# Designing a minibinder against UPF0102 protein BA177_14225

The target was the UPF0102 protein BA177_14225 from Gammaproteobacteria.

Target sequence: MPLPAHLKRGAEAENYALSWLRRHKLQCLARNIRSRFGEIDLVMEDGRTIVFVEVRYRGANNRLSAAQSVDHRKQHKLTLTASWYLARNPSLQHRPVRFDVVAIDGRSADRSALQWIKDAFRPGA

Starting binder: MFFENDEELLRFIFSAIRLHSNRFSRKGLSEKEARRRARRILKEYKKYKANGGNPSPEYPSDEYEELLDKLITEELAKND

A model of the two together, with the target as the first chain:
Amino acid sequence: MPLPAHLKRGAEAENYALSWLRRHKLQCLARNIRSRFGEIDLVMEDGRTIVFVEVRYRGANNRLSAAQSVDHRKQHKLTLTASWYLARNPSLQHRPVRFDVVAIDGRSADRSALQWIKDAFRPGA
Amino acid sequence: MFFENDEELLRFIFSAIRLHSNRFSRKGLSEKEARRRARRILKEYKKYKANGGNPSPEYPSDEYEELLDKLITEELAKND
């Protein structure tokens, strides 16, 4: 799927990430889950594993580092939000869990602008 | 607080403990131990509410989040 010449942040980047993950056989369980601790853009299923996905967008005018690790405070908020989701979906509570980042580069229309960083961080490490 | 009842809150605490266990350690917290720690945290949280540390229904949600976060963090710092 060719990347549009220009992607806006938010829903457009998230939709592109979702399509990409589906083409790689992941199933979408939920989108834009929110808790008082934070929010998660996508919740996917990869076989038995529940995958919580953070979508990052890189624009021409951004001080951006899509490949940089998720900082510790953000990791904590994502982990608590994931925990909230699992509390509301108890059939998933004991499944393996992974946190991924999908970074989308909106500056490059000629090539794949998407970097999928599997297992981007491990809570408690 | 956005939890509907004690059972949902307990499941949240249990999941938070399980996810914060080191993923590469296969000898992390057992399910039984994670459940035991989660029940301890729930008991402390309810004790706080019952003792009027935050008696008003107008209690800001951030204070409840900070308390839960603190209790979870303290429990995860314990060895054994």

All structures and binding effects described here were predicted by computation, and none was measured at the bench.

Design 1. Replacing binder arginine 11 with phenylalanine and phenylalanine 12 with tyrosine was predicted to impair binding severely. Arg11 had hydrogen-bonded to the backbone of target Ala87, while Phe12 lay among target Phe37, Leu80, Ser83 and Trp84. The variant could not be placed reliably, so its contacts offered no explanation. Losing a hydrogen-bond donor or pushing a hydroxyl into a largely hydrophobic patch could each have been costly.

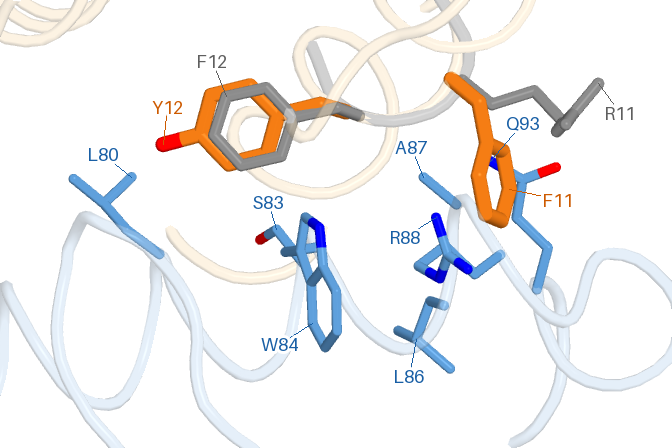
Binder arginine 11 to phenylalanine and phenylalanine 12 to tyrosine, overlaid on the earlier pose near target Trp84 and Ala87, with old side chains gray, new ones orange and target residues blue. Throughout, dashed lines are the polar contacts of just the one model drawn; only those that persist from model to model count as bonds in the text.

Design 2. Changing binder phenylalanine 2 to tyrosine, glutamate 8 to leucine and serine 61 to alanine left predicted binding about level. Leu8 gave up the salt bridge to target Arg88, and Ala61 touched target Arg36 without the serine's hydrogen bond. Neither polar link seemed essential, though small gains elsewhere may have compensated. The starting binder remained the running best.

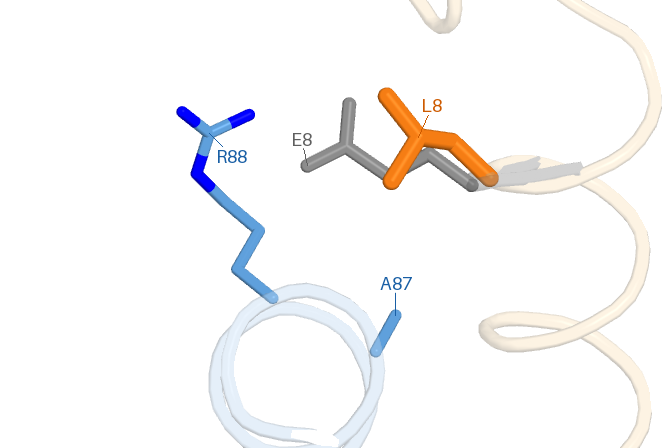
Binder glutamate 8 to leucine, beside target Ala87 and Arg88.

Design 3. With binder phenylalanine 14 changed to tyrosine, leucine 19 to alanine and glutamate 65 to alanine, the design came out far behind in the prediction. Tyr14 added a hydrogen bond to target His94, but Ala19 no longer reached target Val97 and only grazed Thr79. Ala65 lost touch with target Arg36. Trimming the two side chains probably cost more packing than one hydrogen bond could repay.

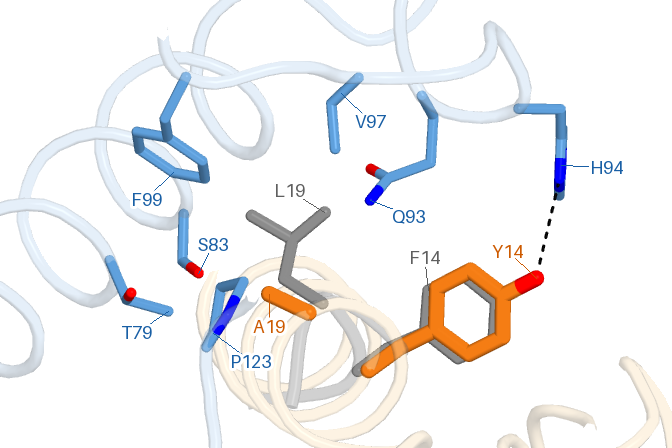
Binder leucine 19 to alanine and phenylalanine 14 to tyrosine, with target Thr79, His94 and Val97.

Design 4. Binder isoleucine 13 to phenylalanine, arginine 23 to glutamine and proline 57 to valine were together predicted to improve binding, and became part of the running best. None of the new side chains held a lasting contact with the target. Arg23, however, had sat close to target Arg122, so a neutral glutamine plausibly relieved repulsion. Elsewhere, binder Leu19 reached target Phe99, Glu65 formed a salt bridge with target Lys77, and the Ser56 backbone bonded to target Arg36. No single replacement could be credited.

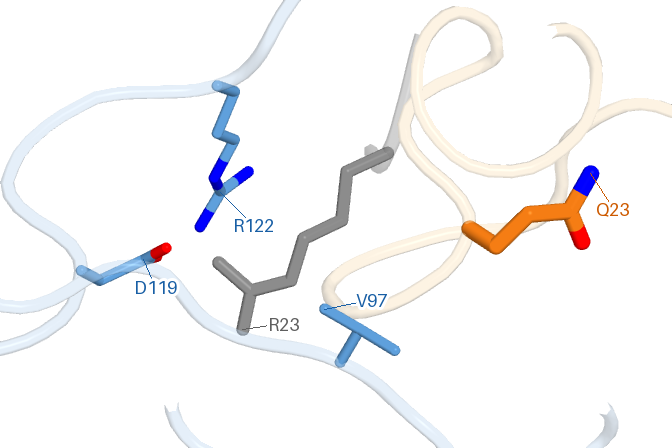
Binder arginine 23 to glutamine, near target Asp119 and Arg122.

Design 5. Taking binder arginine 11 to tyrosine, tyrosine 64 to glutamine and glutamate 65 to threonine gave a design far inferior by the score. Tyr11 still leaned on target Ala87 and Gln93, but without the hydrogen bonds or the Pro90 contact. Thr65, short and uncharged, lost target Leu80 and the Lys77 salt bridge. Position 64 touched the target consistently in neither form, making the other two likelier causes.

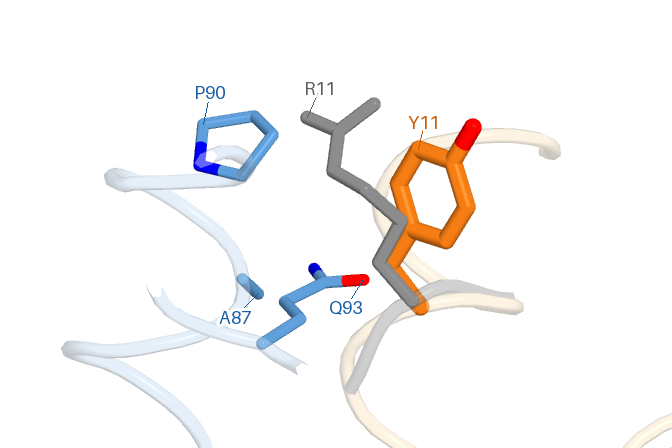
Binder arginine 11 to tyrosine, against target Ala87, Pro90 and Gln93.

Design 6. The replacements of binder phenylalanine 2 with serine, phenylalanine 14 with leucine and leucine 19 with phenylalanine were predicted to impair binding greatly. Phe19 actually touched more of the target, adding Ala82, Ser83, Leu86 and Pro123. But Ser2 let go of target Arg36, and Leu14, along with binder Arg18 and Glu31, lost packing against target His94. Those losses may have dominated, or the larger ring may have fitted poorly.

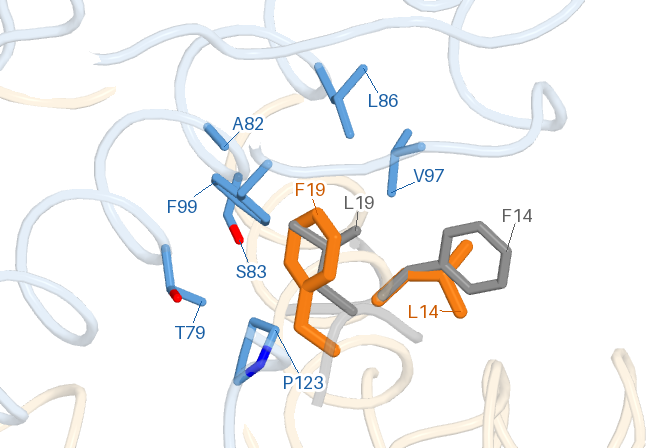
Binder leucine 19 to phenylalanine and phenylalanine 14 to leucine, with target Thr79, Leu86, Val97 and Phe99.

Design 7. Changing binder asparagine 22 to tyrosine and arginine 35 to asparagine put the design far behind the running best in the prediction. The original residues had only brushed target Arg122 and His94, respectively, and the new ones did little directly. Yet the pose shifted, with binder Glu31 leaving target His94 and His20 leaving target Pro123. The damage therefore appeared indirect.

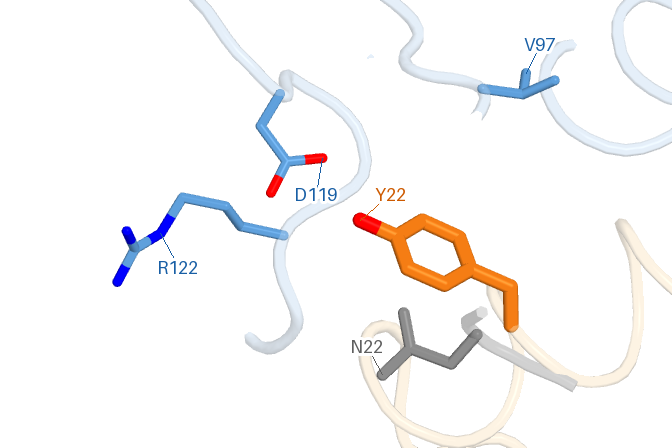
Binder asparagine 22 to tyrosine, near target Asp119 and Arg122.

Design 8. Binder arginine 11 to tyrosine, alanine 16 to leucine and arginine 18 to leucine made a combination much inferior by the score. Leu16 added contact with target Leu80, but the hydrogen bonds at position 11 vanished again. Leu18 also could not reproduce the arginine's bonds to the backbone of target Gln93 and Arg95. Exposed backbone carbonyls suit long hydrogen-bond donors, which probably explained much of the loss.

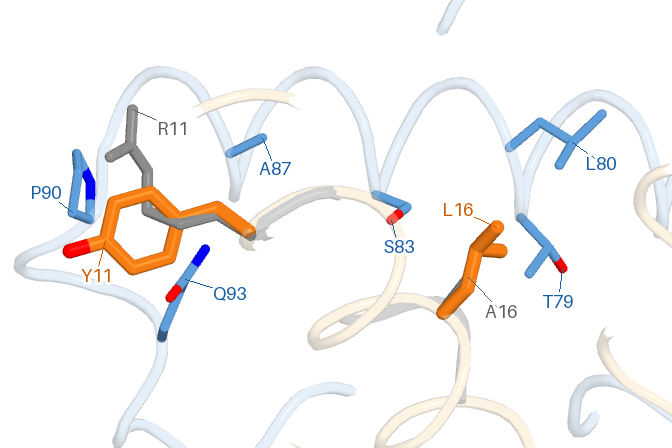
Binder arginine 11 to tyrosine and alanine 16 to leucine, with target Leu80, Ser83, Ala87 and Gln93.

Design 9. Replacing binder phenylalanine 14 with tyrosine, phenylalanine 24 with glutamine and serine 61 with leucine made no real difference to predicted binding, and the running best stood. Gln24 abandoned the ring's contacts with target Thr49, Pro96, Val97 and Arg98. Tyr14 kept target Gln93 but not His94, and Leu61 settled against target Arg36. Despite its reach, Phe24 seemed dispensable.

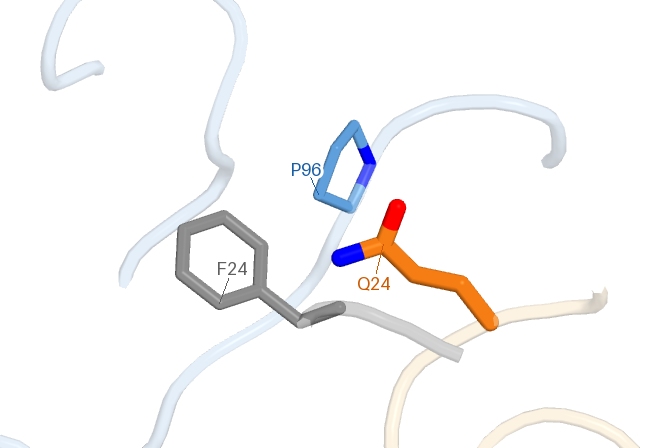
Binder phenylalanine 24 to glutamine near target Pro96, with the old binder superimposed on the new pose.

Design 10. When binder phenylalanine 12 became leucine, alanine 16 glycine and glutamate 65 lysine, predicted binding was badly impaired. Leu12 lost target Leu80, and Gly16 lost the backbone hydrogen bond to target Ser83. Lys65 bonded to the backbone of target Phe37, but traded a salt bridge with target Lys77 for a like charge. Glycine may also have loosened the binder's first helix.

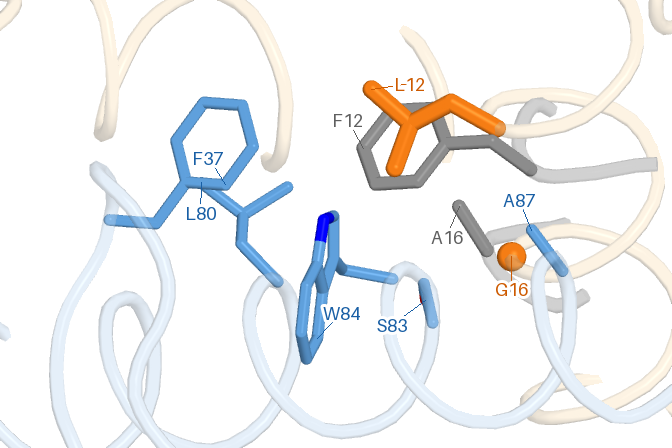
Binder phenylalanine 12 to leucine and alanine 16 to glycine, with target Phe37, Leu80, Ser83 and Trp84.

Design 11. With binder serine 15 changed to tyrosine and asparagine 22 to glutamate, the design was roughly tied by the score and was not kept. Tyr15 stayed against target Ser83 and Leu86 but dropped the hydrogen bond to Gln93, while Glu22 only skimmed target Arg122. Binder His20 gained a hydrogen bond to target His76, perhaps offsetting that loss.

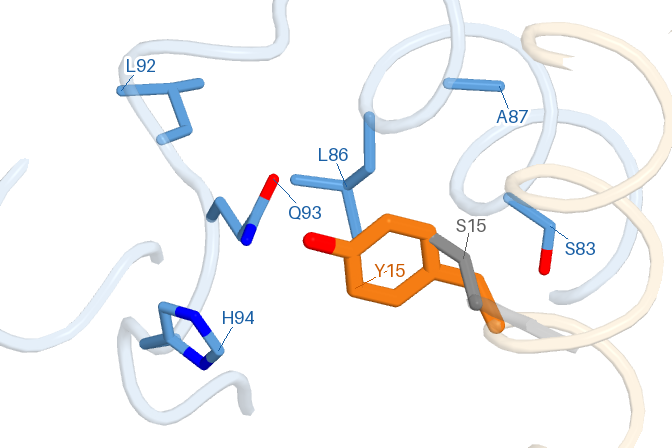
Binder serine 15 to tyrosine, among target Ser83, Leu86 and Gln93.

Design 12. Binder phenylalanine 24 to serine and leucine 68 to methionine came out ahead in the prediction, giving a new running best. Ser24 left the target patch around Pro96 and lay loosely near Asp119 and Arg122. Met68 rested on target Phe37, as the leucine had. These contacts did not explain the gain. Serine may have suited the loop, or flexible methionine the aromatic ring, but neither was tried alone.

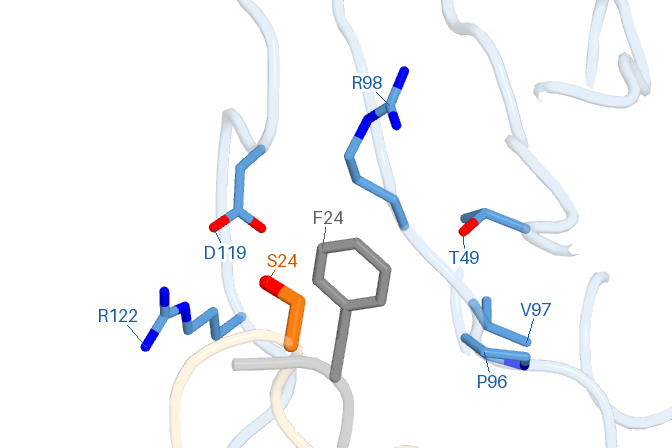
Binder phenylalanine 24 to serine, with target Pro96, Val97, Asp119 and Arg122.

Design 13. Changing binder serine 21 to leucine and proline 60 to leucine was inferior by the score. Neither leucine engaged the target, and Pro60 had only brushed target Arg36. However, binder Ser56 and Ser61 both lost hydrogen bonds to that arginine, though the Glu58 backbone gained one. The rigid proline may have held this loop in shape.

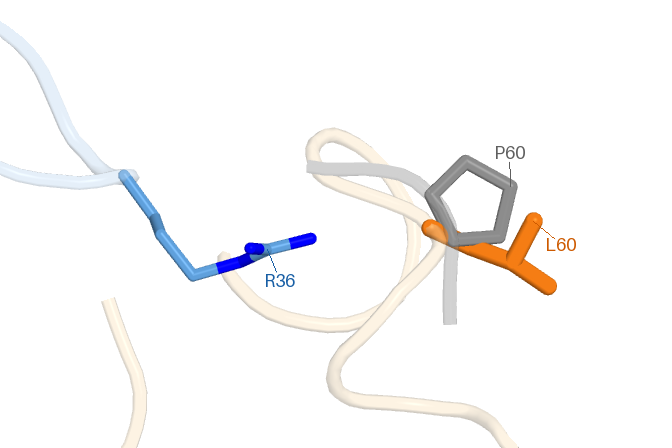
Binder proline 60 to leucine, beside target Arg36.

Design 14. Replacing binder phenylalanine 2 with leucine and asparagine 22 with lysine was predicted to impair binding. In the running best, Phe2 lay across target Ser35, Arg36, Phe37 and Trp84, and leucine held none of them. Since tyrosine had been tolerated earlier, an aromatic ring seemed useful here. Lys22 also brought positive charge near target Arg122.

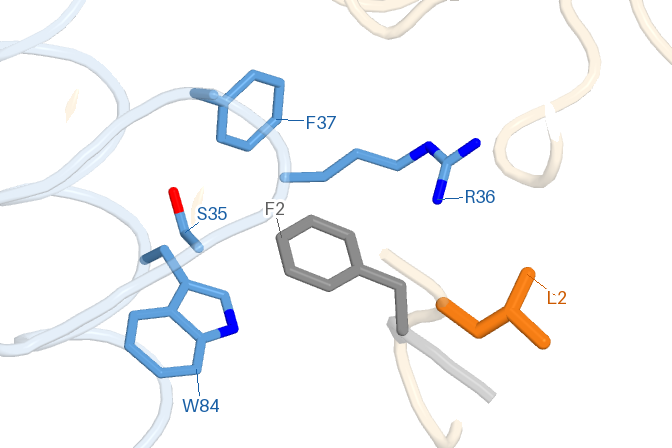
Binder phenylalanine 2 to leucine, with target Ser35, Arg36, Phe37 and Trp84.

Design 15. Binder phenylalanine 14 to tyrosine, serine 15 to asparagine and alanine 16 to phenylalanine fell far behind in the prediction. Phe16 spread over target His76, Thr79, Leu80 and Ser83. Meanwhile, Asn15 lacked the serine's hydrogen bond to target Gln93, and Tyr14 lost target His94. A bulky ring where the helices met closely may have disturbed its neighbours.

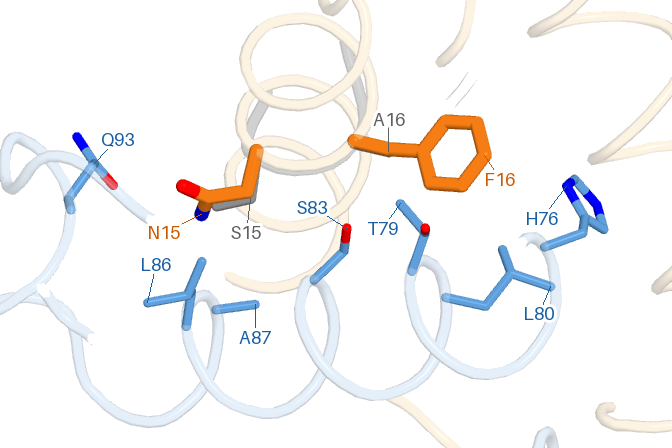
Binder serine 15 to asparagine and alanine 16 to phenylalanine, with target His76, Leu80, Ser83 and Gln93.

Design 16. The design with binder phenylalanine 14 changed to tyrosine, alanine 16 to phenylalanine and lysine 43 to alanine was far inferior by the score. Phe16 again made broad contact, and Tyr14 hydrogen-bonded to target His94, but binder Ser56 and Ser61 released target Arg36. Position 43 stayed off the interface. With Tyr14 tolerated in design 9, crowding by Phe16 was the likeliest cause, though it was never isolated.

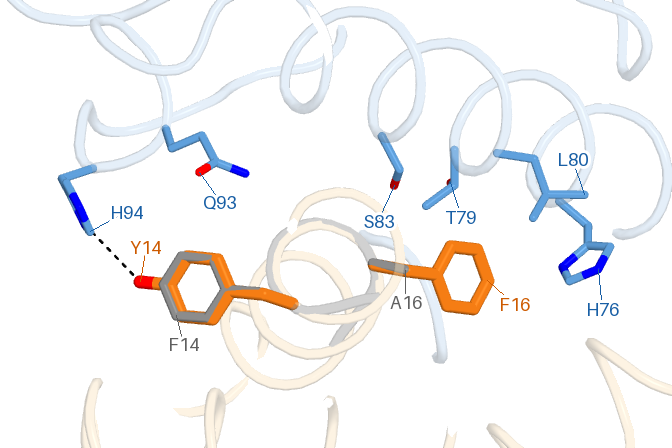
Binder alanine 16 to phenylalanine and phenylalanine 14 to tyrosine, with target Thr79, Leu80, Ser83 and His94.

The overall best was design 12, carrying binder Phe13, Gln23, Ser24, Val57 and Met68. It was far superior to the start by the score, and its interface was predicted with confidence.

Final binder: MFFENDEELLRFFFSAIRLHSNQSSRKGLSEKEARRRARRILKEYKKYKANGGNPSVEYPSDEYEELMDKLITEELAKND

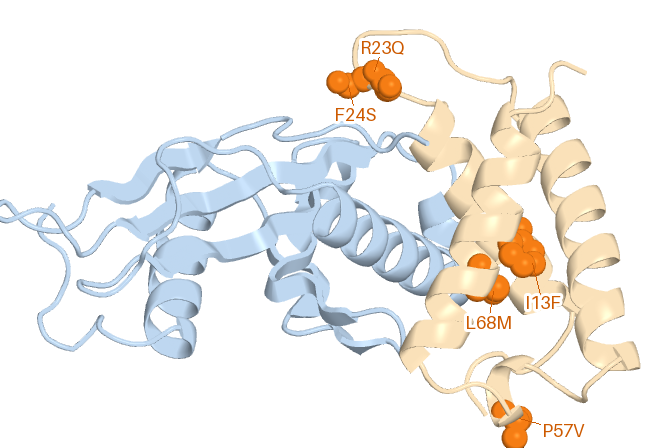
The whole final complex, with the target pale blue, the binder pale orange and side chains that differ from the start as orange spheres.

The predictions favored keeping the binder's first helix largely intact. That meant arginines at 11 and 18 to bond with the target backbone at Ala87, Gln93 and Arg95, an aromatic at 14 near target Gln93 and His94, alanine at 16 against target Ser83, and leucine at 19 by target Val97 and Phe99. Around target Phe37 and Trp84, they favored binder phenylalanines at 2 and 12, with Met68 on Phe37. Glutamate suited binder position 65 opposite target Arg73 and Lys77, as did neutral polar residues at 23 and 24 near target Arg122, and Pro60 in the loop beside target Arg36.

Because replacements always came in groups, these preferences were inferences. The predictions argued against positive charge facing the target's basic residues, aromatics or leucine in place of the hydrogen-bonding arginines, and either bulk or glycine at binder position 16. Touching more of the target did not by itself improve predicted binding.